A tryptophan lies on the helical stretch of precorrin-2 dehydrogenase, from an Acidobacteriota bacterium, against which a 63-residue minibinder is modelled. Every structure and binding outcome here is computed rather than measured.

Target sequence: MKSFMPVSIEVSKARIVIIGGGKVAHRKLRTIVQYANDIHVYAPEILPEIKLLPVSWTECPYSDDLLTEASLVYACTNDSDLNRRICQNGKNMGALVSSASDSGDCDFLSPAIFQHENMSVAVSSNGRQVRNSIIWRDAIRAFILEDLIHRR

Starting binder: QNNIFARILSLVTLAEGDIKEAIKELRELLEEVKKNHRDTEEGEFAIRFIEFLLRKLEEKLAQ

In silico complex, binder last:
């Protein structure tokens, strides 16, 4: 069983590559854009919502050379075999990789994150109770935002 | 010491399936914290969190 320890990764100069242009990629990108600056999305078709984010994007099929120089790779296609290949290639090129399909392929997971100014709150269940992590994050966010407004 | 915040958040999870039971248990936890933990920053923060959650859940139940 893999074990995923919560850590903060320095990403101000990191090249981050997302393979996939659907709803899963969009959810991850909404968090990633809060922290990173060099983000490139590759997929045959990319949702308009993604194109509105502060990211670079290219509509194309996957090829292994798209991962060149990546620090972090997110494999977010709807094809689990392709996601495994992306992760294997990313690891071989020295990137840390995460798959939407199989935590067994992952070097890291995407926790449920809330950022406010310089503070980040991340809730992780080691990938075992993802829905509960989201419920906890949303409750914490709602309380913190309201408590900050009403503090004396 | 039990982890008060994990207990609070477990009751938020319970509220997804049984909002009335979650409200009941949050009220019981609130009284426990007021009795045993009020003199700490952790306890005072927990009281505010529970009271916030009760307000939101009771509003949701009234809808």
């Amino acid at each position: 069983m893999k074990s995923f320890m919560p850590v903060s990764i320095e990403v101000s100069k990191a090249r981050i590559v997302i393979i996939g242009g659907g709803k899963v990629a969009h959810r991850k990108l909404r968090t990633i854009v809060q922290y990173a600056n060099d983000i490139h999305v590759y997929a045959p078709e990319i949702l308009p919502e993604i194109k509105l984010l502060p990211v670079s994007w290219t509509e194309c099929p996957y090829s292994d050379d798209l991962l060149t120089e990546a620090s972090l790779v997110y494999a977010c296609t709807n094809d689990s075999d392709l996601n495994r290949r992306i992760c294997q290639n990313g690891k071989n090129m020295g990137a840390l990789v995460s798959s939407a399909s199989d935590s067994g392929d992952c070097d890291f997971l995407s926790p449920a994150i809330f950022q406010h100014e310089n503070m980040s709150v991340a809730v992780s269940s080691n990938g075992r109770q993802v829905r509960n992590s989201i419920i906890w994050r949303d409750a914490i966010r709602a309380f913190i935002l309201e408590d900050l407004i009403h503090r004396r | 010491q039990n982890n008060i915040f994990a207990r609070i958040l477990s009751l938020v999870t319970l509220a997804e399936g049984d909002i009335k039971e979650a409200i009941k248990e949050l009220r019981e936890l609130l009284e426990e914290v007021k009795k045993n933990h009020r003199d700490t920053e952790e306890g005072e923060f927990a009281i505010r969190f529970i009271e916030f959650l009760l307000r939101k859940l009771e509003e949701k139940l009234a809808q």

The binder's first helix lies against the target's Trp136, and its third against the target's Phe143. Each mutant is made from the template, meaning the best design so far.

Binder Phe49, in helix 3, rests against target Ile140 and Phe143. Would changing phenylalanine 49 to alanine make a stronger or a weaker candidate? Far weaker, the prediction says, so the template stays. The mutant has no reliable placement on the target, probably because a methyl group cannot fill the space the ring leaves.

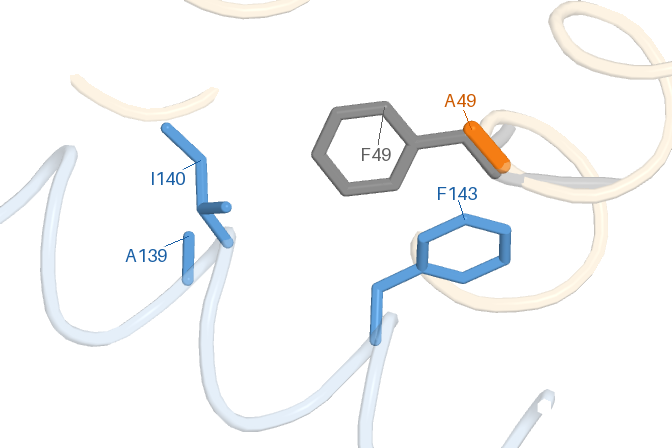
Phenylalanine 49 to alanine, with the old side chain gray, the new one orange, and target Ala139, Ile140 and Phe143 blue. Dashes in these pictures mark polar contacts in a single prediction; a bond that most other predictions lack is treated as absent in the text.

In binder helix 1, Ile4 makes no lasting target contact, while Thr13 hydrogen-bonds to target Trp136. Does changing isoleucine 4 to methionine and threonine 13 to valine loosen the binder's hold? No, the predicted hold is about the same, and neither change is kept. Met4 stays uninvolved, Val13 meets target Asn132 and Ile135, and binder Val12 also reaches Ile135. These gains may be offset by losses: the hydrogen bonds to Trp136 from Thr13 and the backbone of binder Leu9, and binder Phe49's contact with target Ile140.

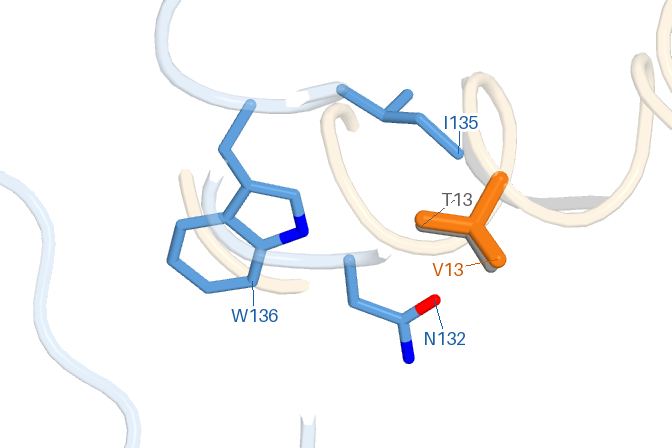
Threonine 13 to valine, beside target Asn132, Ile135 and Trp136.

Binder Ser10, also in helix 1, grazes target Trp136, Thr13's hydrogen-bond partner. Is serine 10 to asparagine with threonine 13 to valine expected to enhance or reduce affinity? It is expected to enhance it, and this mutant becomes the template. Asn10 still only brushes Trp136, and contacts shift as in the previous mutant, with Val13 against target Asn132 and Ile135. The contacts do not explain why this pair fares better.

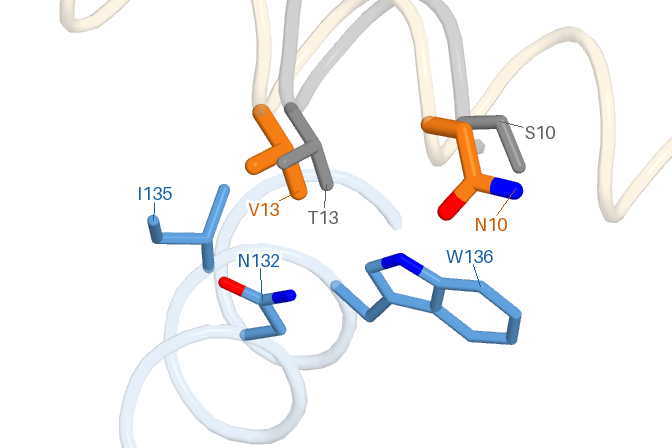
Serine 10 to asparagine and threonine 13 to valine, with target Asn132, Ile135 and Trp136.

Binder Phe52, in helix 3, lies across target Ala142, Phe143 and Glu146. Is phenylalanine 52 to tryptophan a gain-of-affinity change? No, predicted affinity is essentially unchanged, and the template stands. Trp52 keeps those partners and hydrogen-bonds to Glu146, but binder Arg48 leaves Phe143 and binder Arg55 loses its salt bridge to Glu146, perhaps cancelling the benefit.

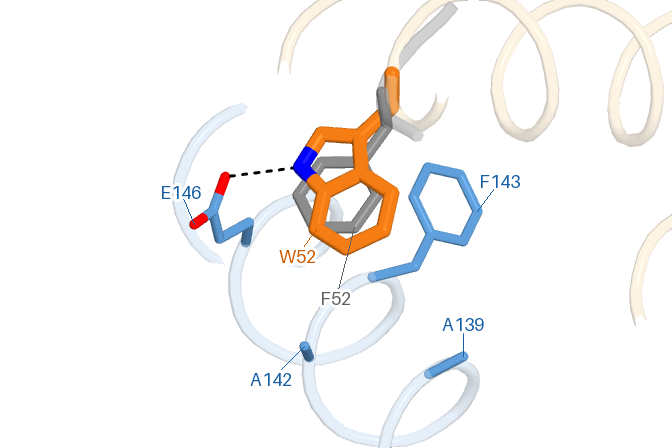
Phenylalanine 52 to tryptophan, with target Ala139, Ala142, Phe143 and Glu146.

Binder Val13 touches target Asn132 and Ile135, and binder Phe49 touches target Phe143. On a budget that covers only improvements, does valine 13 to arginine with phenylalanine 49 to tyrosine qualify? It doesn't; predicted binding falls sharply, and both changes are dropped. No dependable complex emerges. A long charged chain or an added hydroxyl could disturb nonpolar packing, but their effects cannot be separated.

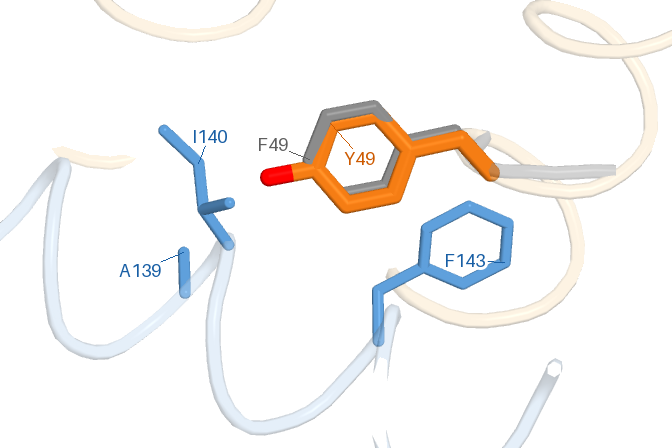
Phenylalanine 49 to tyrosine, overlaid on the template's pose, with target Ala139, Ile140 and Phe143.

Binder Glu16, in helix 1, leans on target Ile135; in the starting design it also formed a salt bridge with target Arg131. Would glutamate 16 to lysine give a stronger or a weaker candidate? Stronger, by prediction, and it becomes the template. Lys16 still leans on Ile135 and gains no partner, so the contacts leave the improvement unexplained.

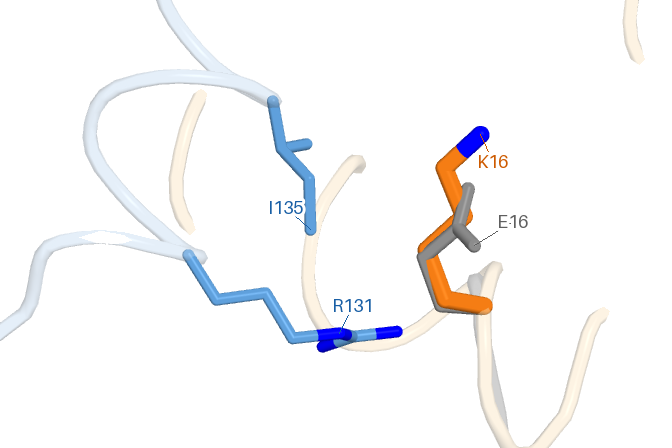
Glutamate 16 to lysine, with target Arg131 and Ile135.

Binder Ala6, in helix 1, skims target Trp136, and binder Phe49 now sits against target Ala139 and Phe143. Does alanine 6 to asparagine with phenylalanine 49 to glutamate reduce the hold? Yes, the modelled hold is greatly reduced, and the template stays. The binder finds no convincing position. Burying a carboxylate in place of the ring is a plausible cause, though Asn6 may contribute.

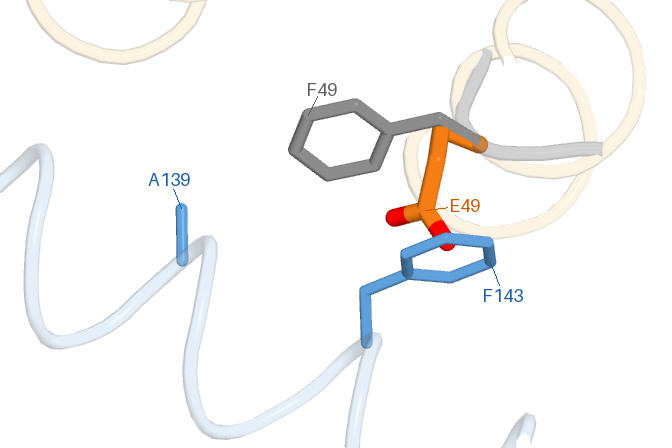
Phenylalanine 49 to glutamate, overlaid on the template's pose, with target Ala139 and Phe143.

Binder Val13 adjoins target Asn132 and Ile135, while binder Phe52 covers target Ala142, Phe143 and Glu146. Is valine 13 to histidine with phenylalanine 52 to lysine expected to enhance or reduce affinity? It is expected to reduce it severely, so neither is kept. The binding arrangement becomes uncertain. Both changes put polar groups where nonpolar ones packed, and either could be responsible.

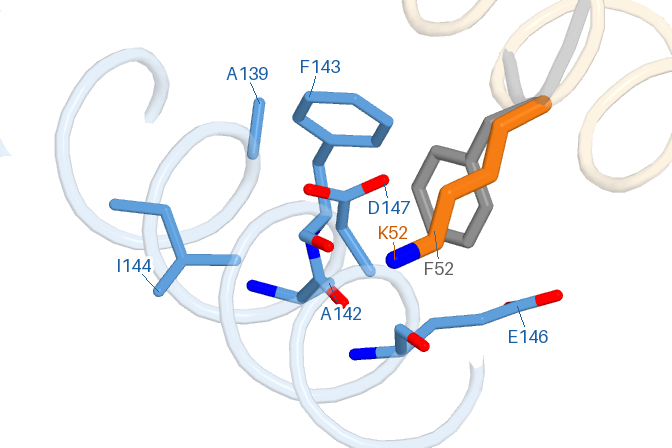
Phenylalanine 52 to lysine, overlaid on the template's pose, with target residues including Ala142, Phe143 and Glu146.

Binder Phe45, in helix 3, contacts target Phe143. Is phenylalanine 45 to isoleucine a gain-of-affinity change? Yes, predicted affinity improves, and Ile45 joins the template. It touches the same target ring, so the smaller, branched hydrocarbon may simply fit there more comfortably.

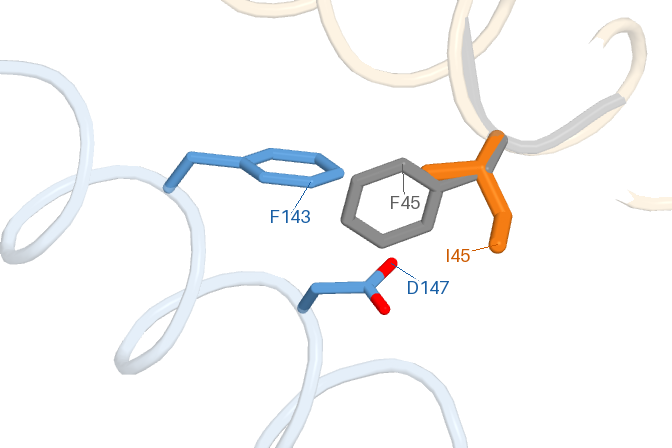
Phenylalanine 45 to isoleucine, with target Phe143 and Asp147.

Binder Glu59 and Leu61, late in helix 3, have no persistent target partners. If only improvements are worth paying for, does glutamate 59 to alanine with leucine 61 to alanine qualify? It doesn't; computed binding is about flat, and the template stands. Neither alanine engages the target, which probably explains the indifference.

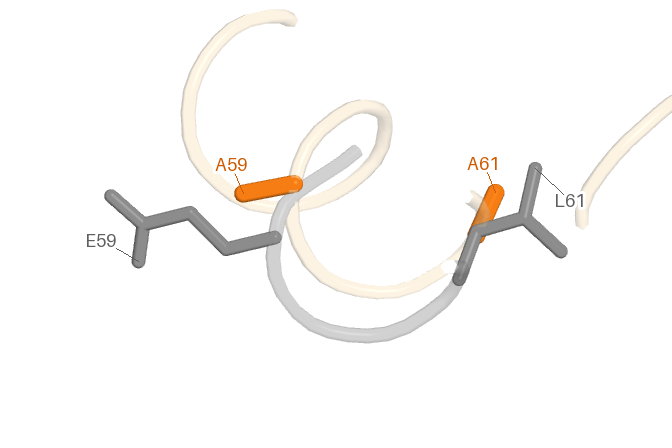
Glutamate 59 to alanine and leucine 61 to alanine, with no target residue near enough to draw.

Binder His37 sits in a loop without steady target contact. Would histidine 37 to glutamine make a stronger or a weaker candidate? Neither; it is predicted to be roughly equivalent and is not kept. Gln37 finds no partner either, suggesting that this position contributes little.

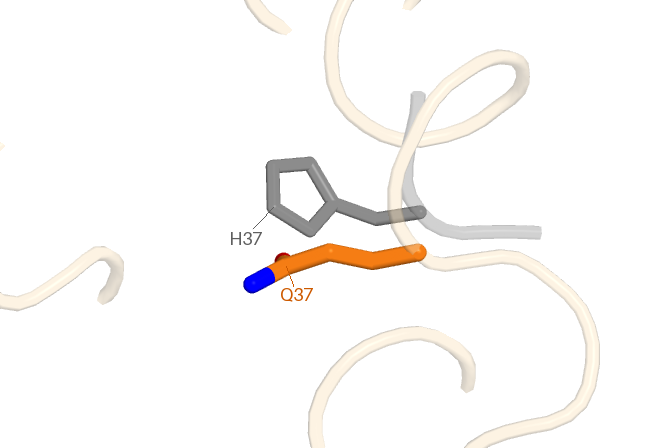
Histidine 37 to glutamine, with no target residue close enough to show.

Binder His37 and Glu59 both lie outside the interface. Does combining histidine 37 to glutamine with glutamate 59 to alanine weaken the hold? No, the predicted hold is about the same, and the template remains. Both new residues stay uninvolved. Binder Lys56 forms a salt bridge with target Glu146, to no evident advantage.

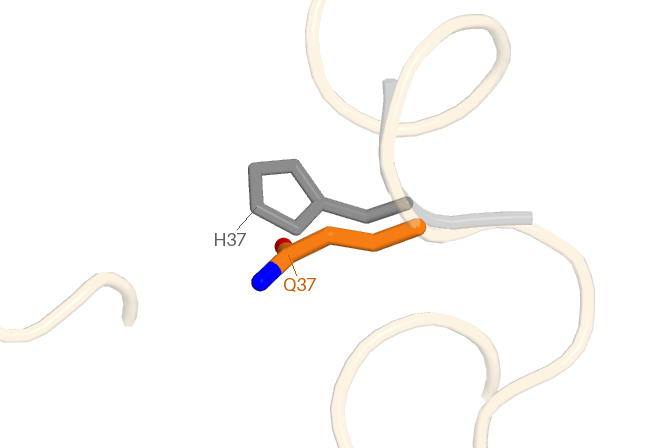
Histidine 37 to glutamine in the double mutant, with no target residue in drawing range.

Binder Ile45 rests on target Phe143. Is isoleucine 45 to glutamine expected to enhance or reduce affinity? It is expected to reduce it, so isoleucine stays. Gln45 makes no stable target contact. Binder Phe52 now touches target Asp147, and binder Arg55 and Lys56 gain salt bridges to target Asp147 and Glu146 respectively, but these apparently cannot make up for losing a hydrophobic side chain beside Phe143.

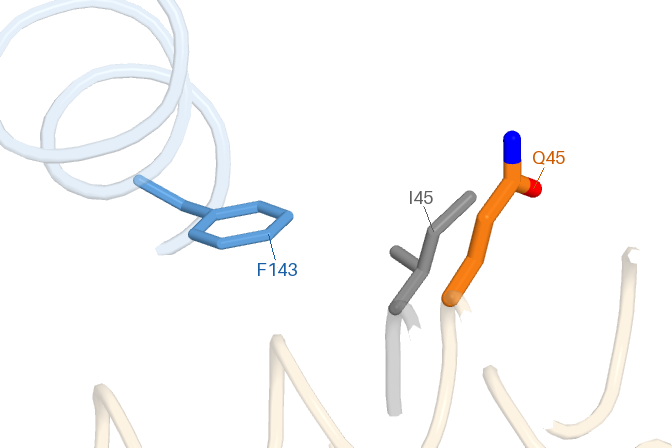
Isoleucine 45 to glutamine, with target Phe143.

Binder Phe52 still spans target Ala142, Phe143 and Glu146. Is phenylalanine 52 to aspartate a gain-of-affinity change? No, predicted affinity drops steeply, and the change is discarded. Asp52 forms a salt bridge with target Arg151, but gives up the ring's packing and brings negative charge close to Glu146. Both probably count against it.

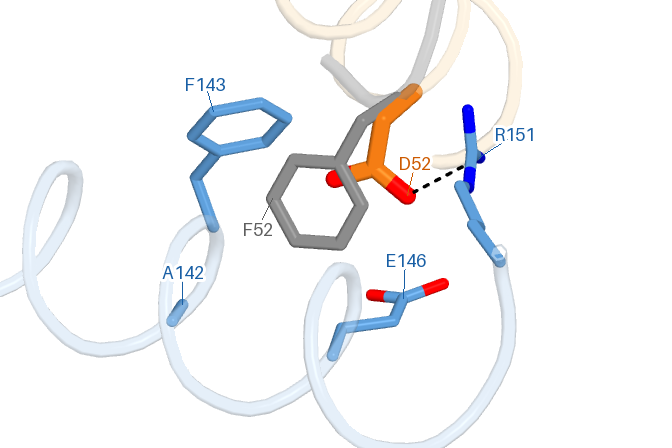
Phenylalanine 52 to aspartate, with target Ala142, Phe143, Glu146 and Arg151.

Binder Val13 nestles against target Asn132 and Ile135. With funds only for improved binders, does valine 13 to glutamate qualify? It doesn't; modelled binding goes far down, and valine stays. No trustworthy pose remains to inspect, but a longer, charged side chain likely suits this spot poorly compared with compact valine or threonine.

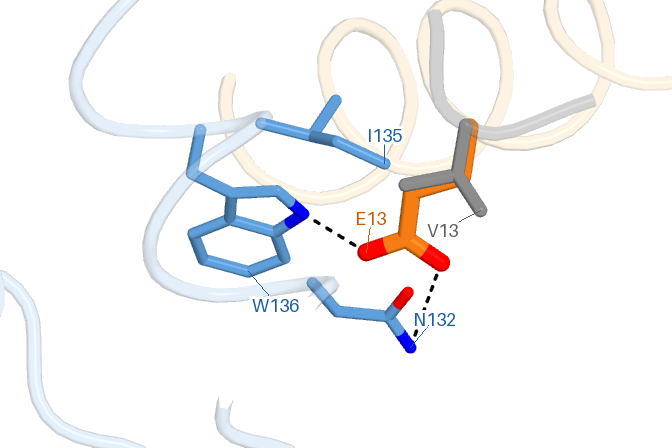
Valine 13 to glutamate, with target Asn132, Ile135 and Trp136.

Binder Glu31, in helix 2, has no regular contact with the target. Would glutamate 31 to lysine give a stronger or a weaker candidate? Neither; the prediction is about level, and the template stands. Lys31 also stays off the interface, which may be why reversing the charge matters little. Elsewhere, binder Lys56 gains a salt bridge to target Glu146, and binder Ile45 loses contact with target Phe143.

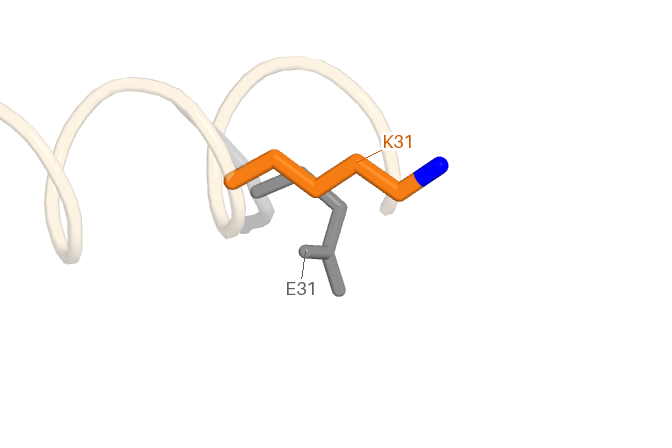
Glutamate 31 to lysine, with no target residue near enough to appear.

The best design carries serine 10 to asparagine, threonine 13 to valine, glutamate 16 to lysine and phenylalanine 45 to isoleucine. It is predicted to bind far better than the start, with a confidently modelled interface.

Final binder: QNNIFARILNLVVLAKGDIKEAIKELRELLEEVKKNHRDTEEGEIAIRFIEFLLRKLEEKLAQ

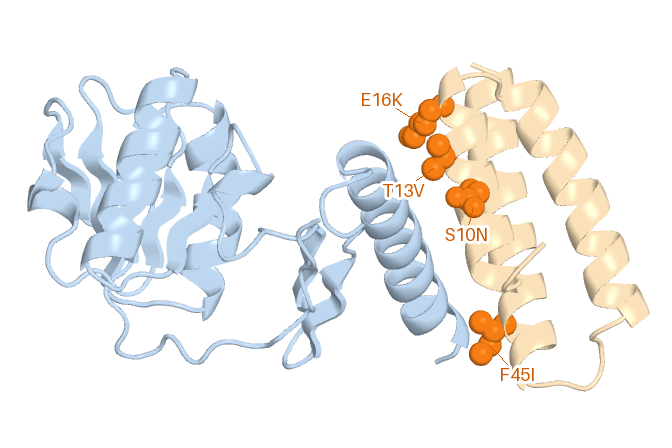
The final complex, with the target pale blue, the binder pale orange, and side chains that differ from the start as orange spheres.

The predictions favor a largely hydrophobic binder face along this target's helical site. In helix 1, binder Leu9 covers target Trp136 and Ile140, and binder Val12 covers target Ile135 and Ala139, though neither is varied here. Binder position 13 does best with a compact, uncharged side chain, valine, in company with Asn10, and position 16 prefers lysine to glutamate.

In helix 3, the predictions favor surrounding target Phe143 with nonpolar binder residues: isoleucine at 45, phenylalanine at 49, and phenylalanine or tryptophan at 52. Binder Arg48 and Arg55 border this patch with salt bridges to target Asp147 and Glu146. The changes to avoid are shrinking position 49 to alanine, placing an acid at 13 or 52, and trading hydrophobic packing at 45 or 52 for polar groups, even when new salt bridges appear. The changes tried away from the interface offer no predicted gain.